# Fitting a helical minibinder to a DUF3343 protein

The target is a bacterial protein containing a DUF3343 domain, and its partner is a designed minibinder of 77 residues.

Target sequence: MKSAECKTIFIFDSVHYVLKAEKVLKKENIPCELIPVPREISSDCGMALAIDESAGGVAREKLAEHHLEFYIFRKAGKGYFKAPV

Starting design: SNAPRIRAMVRLLRELRIEVRRRNVRDYRDFRRVLDEIIRKYFNEDGRRVAERFKRFIFKKQDPEDLNELIELLRDP

In silico complex, binder last:
Amino acid sequence: MKSAECKTIFIFDSVHYVLKAEKVLKKENIPCELIPVPREISSDCGMALAIDESAGGVAREKLAEHHLEFYIFRKAGKGYFKAPV
Amino acid sequence: SNAPRIRAMVRLLRELRIEVRRRNVRDYRDFRRVLDEIIRKYFNEDGRRVAERFKRFIFKKQDPEDLNELIELLRDP
């Protein structure tokens, strides 16, 4: 296996940016899921977008085109790994 | 094990969208008041603690223009 749930996790500084990012990705037909920031990444209550790993690169491009700032983590199995923006 | 946090977040956002649209909320004072009413109305003691943490995230690093855009995002799908 391969991770059956390989995901790219986008972390934003505010809910405004999360919802804007969600709207951008929906317009681009990139499936995304609004989730709480995983406890493994941060103990604070925050919101993030989870996207299938295969679409993570395209999502990053589209979000950057809209001047959104974010952090990226990749979920593989139970692990979370910070990735370059 | 994130299910309660997910449920609290989803419910908070769902109720917020409904009330922002229904009351035609356009400024941040009304927005804050509506958010406080939602938390009081729909969350019991334990759920309220989680919802209050999301409220802090909602207002984190927000200037008035950011809050106005957030309100518009909530009003329009």

The target's site has a nonpolar center made of V15 and L19 on a helix and L34, I35, P36 and M47 on strands. On one side lie the polar helix residues H16, K20, E22 and K23; on the other, a loop from V37 to G46 offers backbone groups for hydrogen bonding. The binder meets this surface with helices 1, 3 and 4. All structures and binding changes here come from computer prediction, not laboratory measurement.

## 1. R17M, D66N, P77Q

This mutant is predicted to be a far worse binder than the starting design. Originally, binder R17 forms a salt bridge with target E22, D66 grazes target H16 and Y17, and P77 has no steady partner. The mutant cannot be placed reliably on the target. Losing the salt bridge is a plausible cause, though R17M is not tested alone.

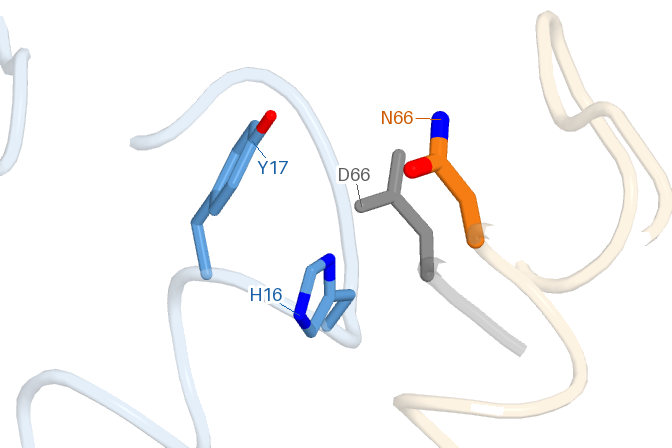
D66N beside target H16 and Y17, with the old side chain in gray, the new one in orange and target residues in blue. The close-ups each come from a single predicted structure, whose polar contacts are dashed; only those that persist from model to model count as bonds in the text.

## 2. I6N, D66Q, N68R, P77Q

The computed effect on binding is favorable. Binder N6 rests on target P36 as isoleucine did, while the longer, neutral Q66 gains a hydrogen bond to target Y17. Binder Q77 brushes target E22 and K26, and position 68 still has no lasting contact. The new hydrogen bond may help, but the credit cannot be divided. All four mutations carry forward into the best design so far.

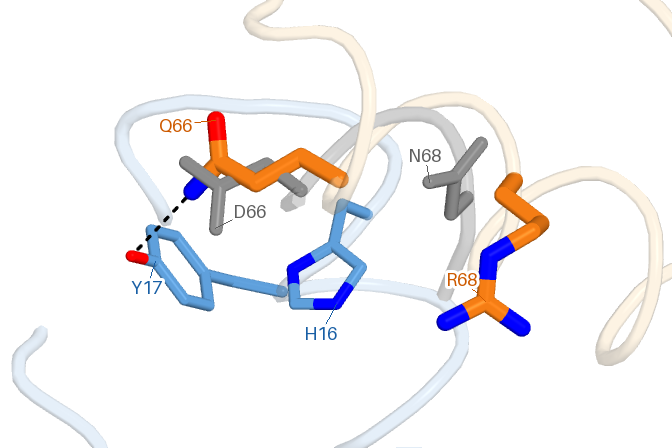
D66Q and N68R, with target H16 and Y17.

## 3. N6Q, F54S, E69H

Predicted affinity decreases relative to the best design so far. Binder F54 covers target P36, C45 and M47, whereas the small, polar serine holds none of them. In the shifted pose, binder Q6 touches target P36 and G46, and H69 preserves the hydrogen bond to target H16. The missing aromatic ring therefore seems the likeliest cost.

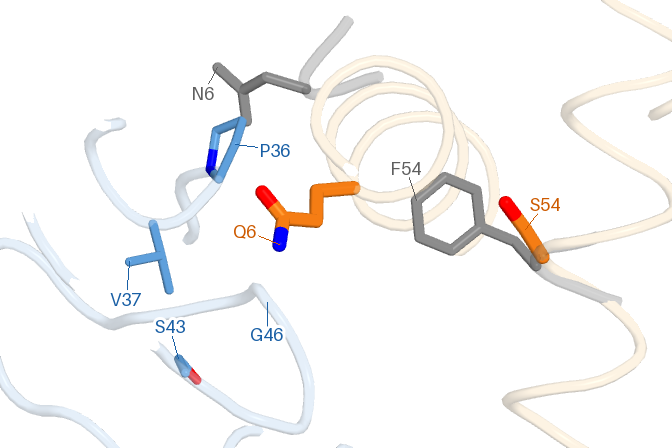
N6Q and F54S near target P36, V37, S43 and G46, with the old binder laid onto the new pose.

## 4. R5H, E69Q, L73I

The mutant is modelled as a much poorer binder than the best design so far. Before mutation, binder R5 hydrogen-bonds to the backbone of target V37 and D44, E69 bonds to target H16, and L73 lies against target L19 and K20. No dependable pose emerges afterward, perhaps because both sides of the interface are disturbed at once.

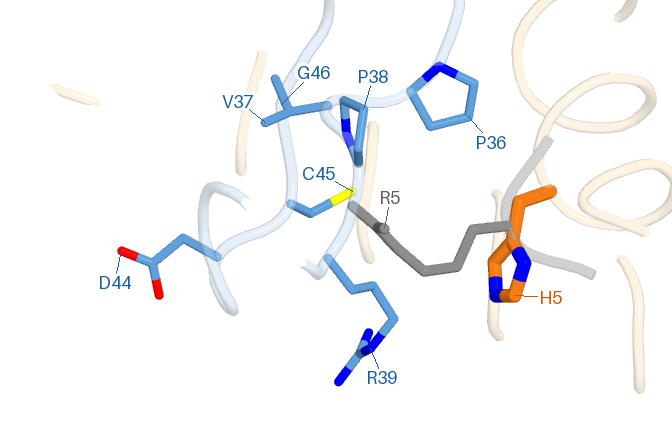
R5H beside target P36 to R39 and D44 to G46.

## 5. L70I

The predicted effect of L70I is strongly favorable. This helix 4 residue moves from target V15 to H16, and the whole binder shifts. In helix 1, N6 gains a hydrogen bond to the backbone of target V37 and R5 gains one to that of S43, while binder N2 releases target R39 and E40.

Leucine and isoleucine differ only in where they branch, so the benefit probably comes from shape, with a small local change reseating distant residues. L70I is carried forward.

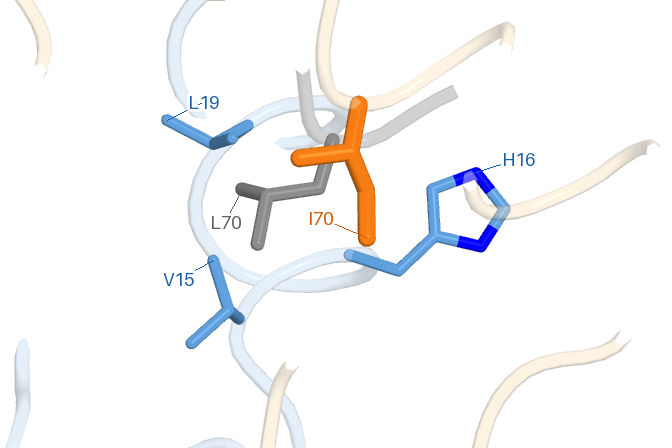
L70I with target V15, H16 and L19.

## 6. N6S, L13M, E69D

Computed affinity roughly matches that of the best design so far. Binder S6 stays on target P36 but lacks the backbone bond to V37. Binder M13 keeps target M47 and trades V15 and L19 for L34, while the shorter D69 still bonds to target H16. The pose shifts and binder N2 regains its bonds to the target loop, which may offset the losses. These mutations are not retained.

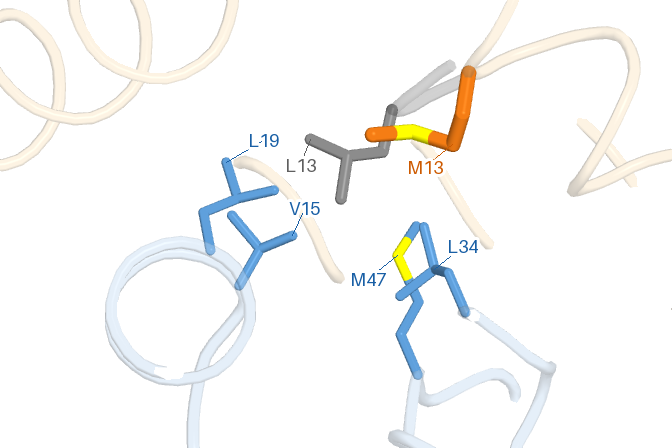
L13M among target V15, L19, L34 and M47.

## 7. F57N, Q62M, L73F, L74D

This mutant is expected to bind far worse than the best design so far, and no trustworthy pose is found. Beforehand, binder F57 lies on target D44 and C45, Q62 skims target S14 and H16, and both leucines cover target L19. Aspartate at position 74 would put a charge against that nonpolar residue, a likely penalty, although the other mutations may contribute.

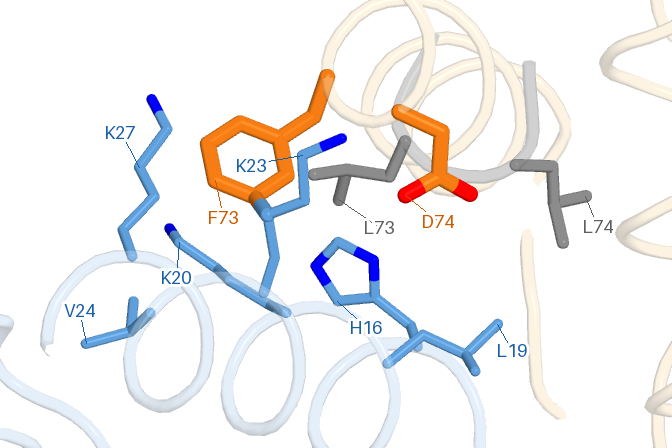
L73F and L74D facing the target helix around H16, L19, K20 and K23.

## 8. R5L, R7F, M9Q, I58V

The modelled effect on binding is severely detrimental. The side chain of binder L5 cannot replace arginine's hydrogen bond to the backbone of target S43. Binder Q9 and V58 keep only glancing contact with target M47 and V15, respectively, while F7 remains on target P36. Several loosened contacts probably add up.

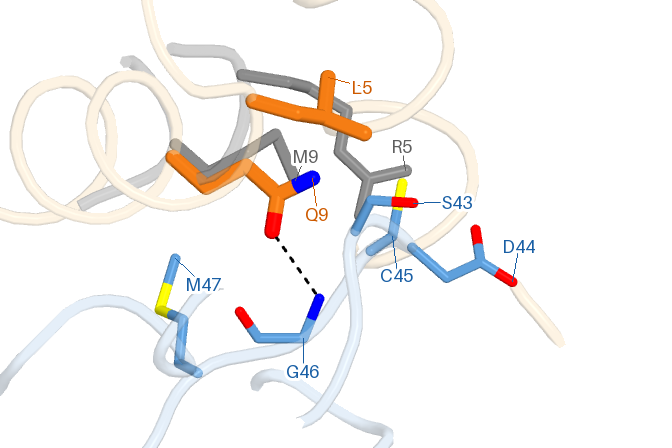
M9Q and R5L beside target S43 to M47.

## 9. M9V, R14M, E69K, L73K

Predicted affinity falls far below that of the best design so far. Binder V9 still reaches target M47, but M14 loses the hydrogen bond to the backbone of target L34, K69 loses the one to target H16, and the pose shifts. The two new lysines also bring positive charge toward a target helix bearing K20 and K23, which may repel them.

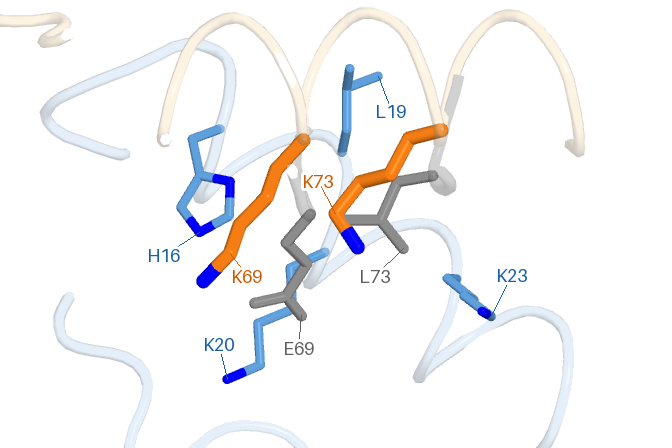
L73K and E69K with target H16, L19, K20 and K23.

## 10. F57L, E69Y, L73V

The mutant is computed to be a far weaker binder than the best design so far. Binder L73 spans target L19, K20 and K23, but the shorter valine only grazes L19. Binder Y69 touches target H16 without hydrogen-bonding to it. In the shifted pose, binder L57 finds target V15, G46 and M47, apparently too little to repay the losses on helix 4.

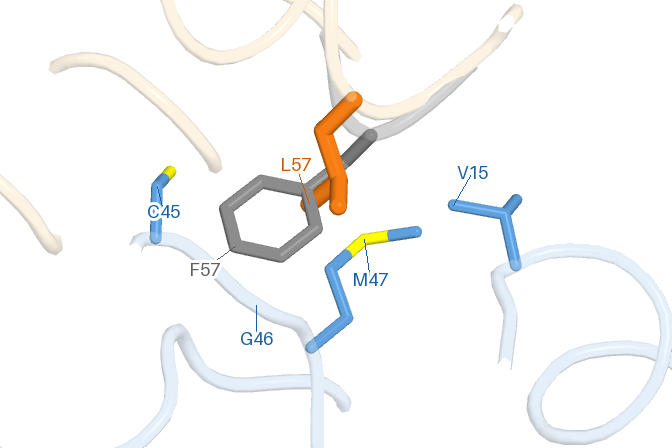
F57L near target V15, C45, G46 and M47, with the old binder laid onto the new pose.

## 11. M9E, L13F, I70F

The predicted effect is strongly unfavorable. Binder E9 puts a charge where methionine lay against target M47, and little of that contact survives. Binder F13 leaves target V15 and M47, while F70 spreads over target V15, H16 and L19. The pose shifts, and binder R5 and N6 lose their bonds to the target backbone. The rings may be too bulky for the earlier fit.

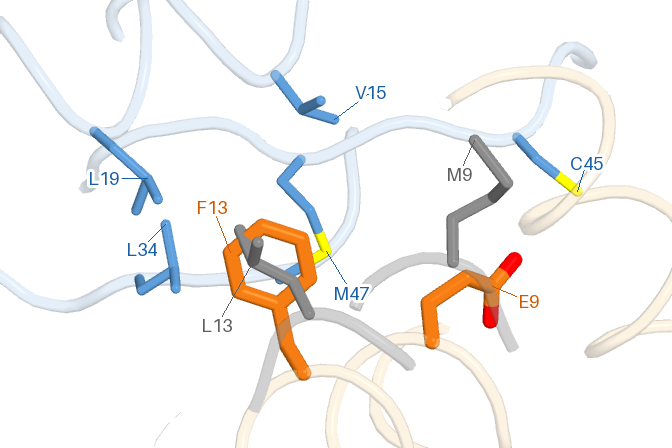
L13F and M9E among target V15, L19, L34, C45 and M47.

## 12. L13I

With L13I, modelled affinity decreases relative to the best design so far. Leucine on helix 1 reaches target V15, L19 and M47, whereas isoleucine meets only L34. The binder shifts, losing the bond from its R5 to target S43 and from its N6 to target V37. The exchange that helps at position 70 thus hurts here, probably because branching near the backbone keeps the side chain from reaching the nonpolar center.

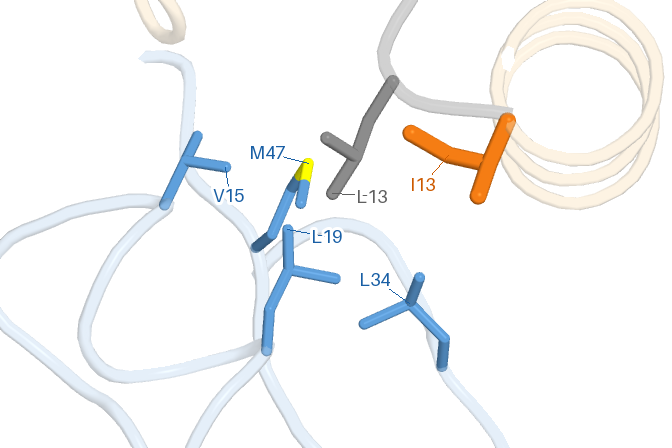
L13I with target V15, L19, L34 and M47.

## 13. R14K, F54K, E69N, L73F

This mutant is predicted to be a much worse binder than the best design so far. Binder N69 and F73 keep their predecessors' partners on the target helix. However, binder K14 does not reproduce arginine's bond to the backbone of target L34 despite having the same charge, and K54 gives up target M47. These two losses seem the likelier causes.

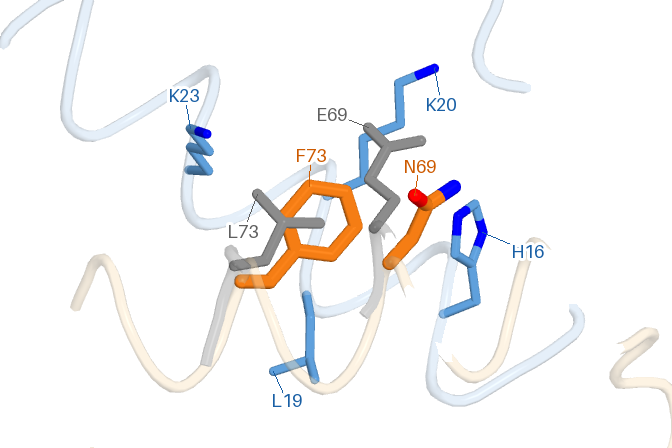
L73F and E69N beside target H16, L19, K20 and K23.

## 14. V10A, Q62E, Q66E

The computed effect on binding is detrimental. Binder V10 sits on target L34 and P36, and alanine holds neither. Binder E62 has no steady partner, while E66 gains a hydrogen bond to target S14 in a shifted pose. The added polar contact apparently does not make up for the lost cover over the target strand.

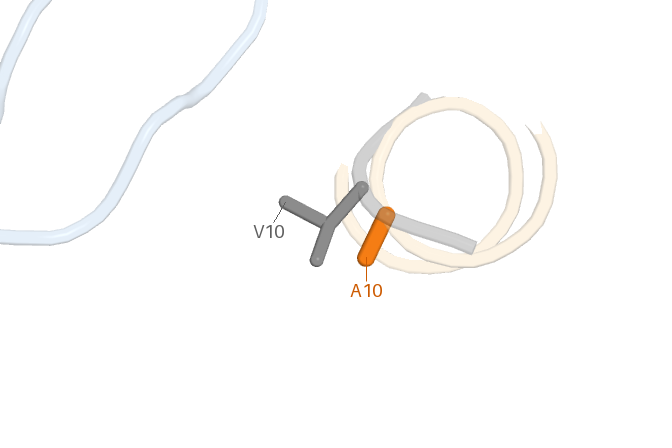
V10A, with the old binder laid onto the new pose and no target residue close enough to be drawn.

## 15. V10W, R14V, L73E, Q77Y

Expected affinity drops below that of the best design so far. Binder E73 gains a salt bridge with target K23, and Y77 a hydrogen bond to target E22. On helix 1, however, W10 keeps target L34 but loses P36, and V14 cannot supply arginine's bond to the L34 backbone. The pose shifts, and the damage along the target strand may outweigh the gains at the rim.

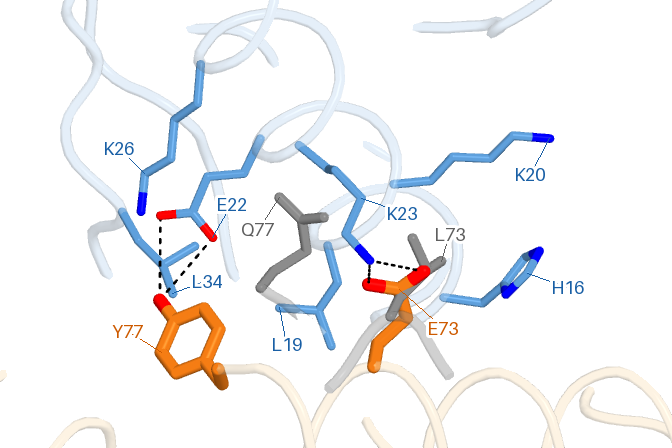
L73E and Q77Y near target L19, K20, E22, K23 and K26.

## 16. R5I

The R5I mutant is modelled as a worse binder than the best design so far. Arginine donates a hydrogen bond to the backbone of target S43, while isoleucine merely brushes C45. Binder F57 also moves from target D44 and C45 to D13, G46 and M47. This single mutation suggests that the target loop is better served by a long hydrogen-bond donor than by a nonpolar side chain.

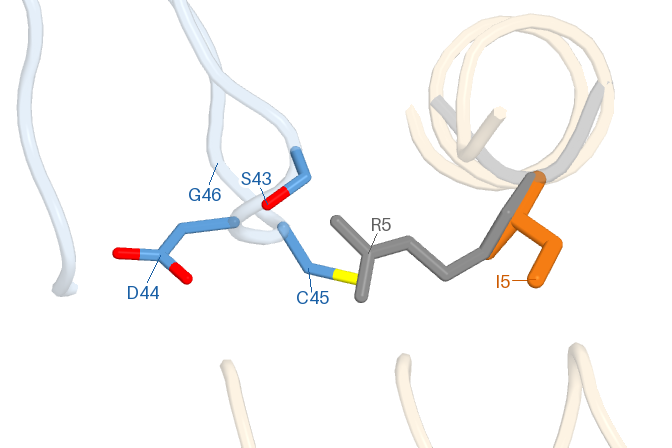
R5I beside target S43, D44, C45 and G46.

## 17. M9R, Q62H, E69D

The predicted effect on binding is favorable. Binder R9 exchanges methionine's contact with target M47 for hydrogen bonds to the backbone of D44 and C45. In a binder loop, H62 settles against target S14, V15 and H16 and bonds to the backbone of the latter two, where glutamine made only slight contact. Binder D69 preserves the bond to target H16.

The new backbone bonds plausibly explain the gain, although no mutation is isolated. All three are carried forward.

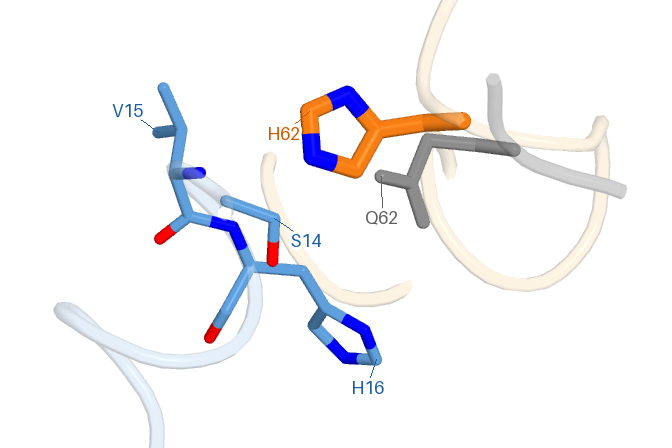
Q62H with target S14, V15 and H16.

## 18. R7D

With R7D, computed affinity decreases relative to the best design so far. Both side chains touch target P36, so the local contact does not explain the result. Nearby, binder R9 gains contacts, but R5 and N6 lose their bonds to the backbone of target S43 and V37. The charge reversal may act indirectly, by altering how helix 1 meets the target loop.

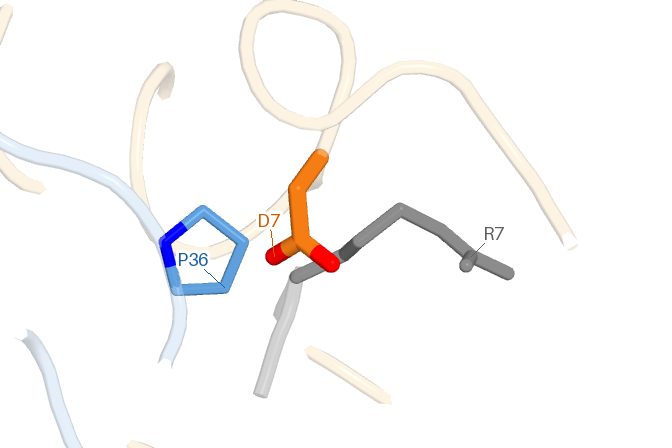
R7D beside target P36.

## 19. L74F

The L74F mutant is predicted to be a far worse binder than the best design so far. Both side chains lie against target L19. Elsewhere, binder Q77 gains a bond to the L19 backbone, while V10 loses target L34 and K61 loses target D13. These modest changes do not fully explain so large a drop; the bulkier ring may fit poorly between the helices.

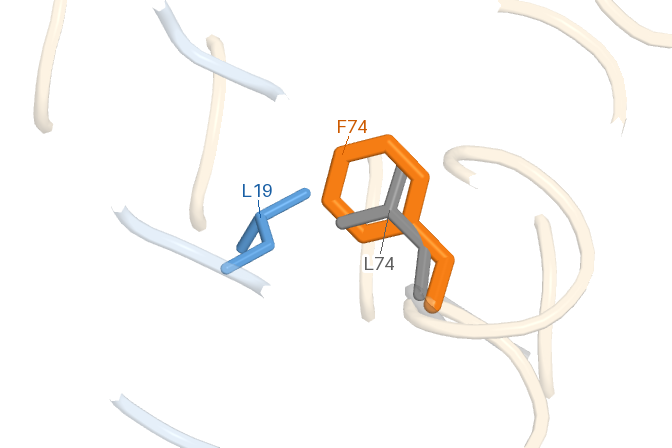
L74F against target L19.

## What the target wants from a binder

The best design overall is mutant 17, which is predicted to bind far better than the starting design and has a confidently modelled interface. It carries I6N, M9R, Q62H, D66Q, N68R, E69D, L70I and P77Q.

Final design: SNAPRNRARVRLLRELRIEVRRRNVRDYRDFRRVLDEIIRKYFNEDGRRVAERFKRFIFKKHDPEQLRDIIELLRDQ

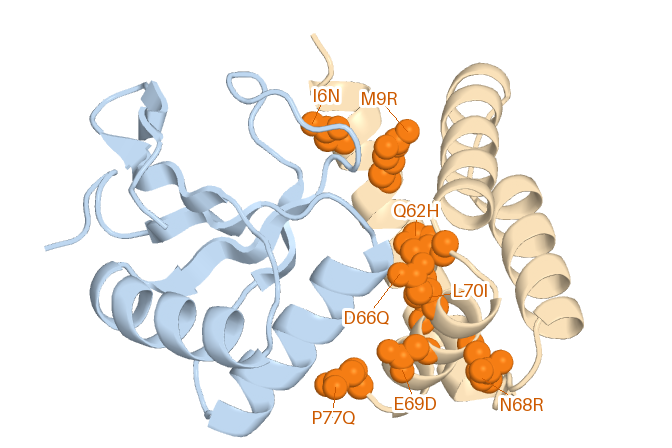
The final complex, with the target in pale blue, the binder in pale orange and side chains that differ from the start as orange spheres.

The predictions favor closely fitted nonpolar side chains over the center of the site. Binder V10 covers target L34 to P36, binder L13 and F54 meet target V15 and M47, and binder I70, L73 and L74 gather around target L19. Single mutations show how much shape matters: isoleucine is preferred to leucine at 70, leucine to isoleucine at 13, and leucine to phenylalanine at 74.

Around this center, they favor polar side chains that hydrogen-bond to the target's backbone. Binder R5, N6 and R9 engage the target loop, against which binder F57 also rests, while R14 bonds to target L34 and H62 to target V15 and H16. At binder position 69, either aspartate or glutamate can bond to target H16, and binder R17 pairs with target E22. Of these polar links, only that of R5 is tested by a single mutation.

The predictions disfavor a nonpolar replacement for binder R5, an acid at position 7 and aromatic bulk at 74. Combined mutations also warn, less certainly, against shrinking V10 or L73, making F54 or L74 polar, and placing lysines opposite target K20 and K23. The favored binder keeps its nonpolar fit and its backbone hydrogen bonds together, since a change on one helix can alter the contacts of another.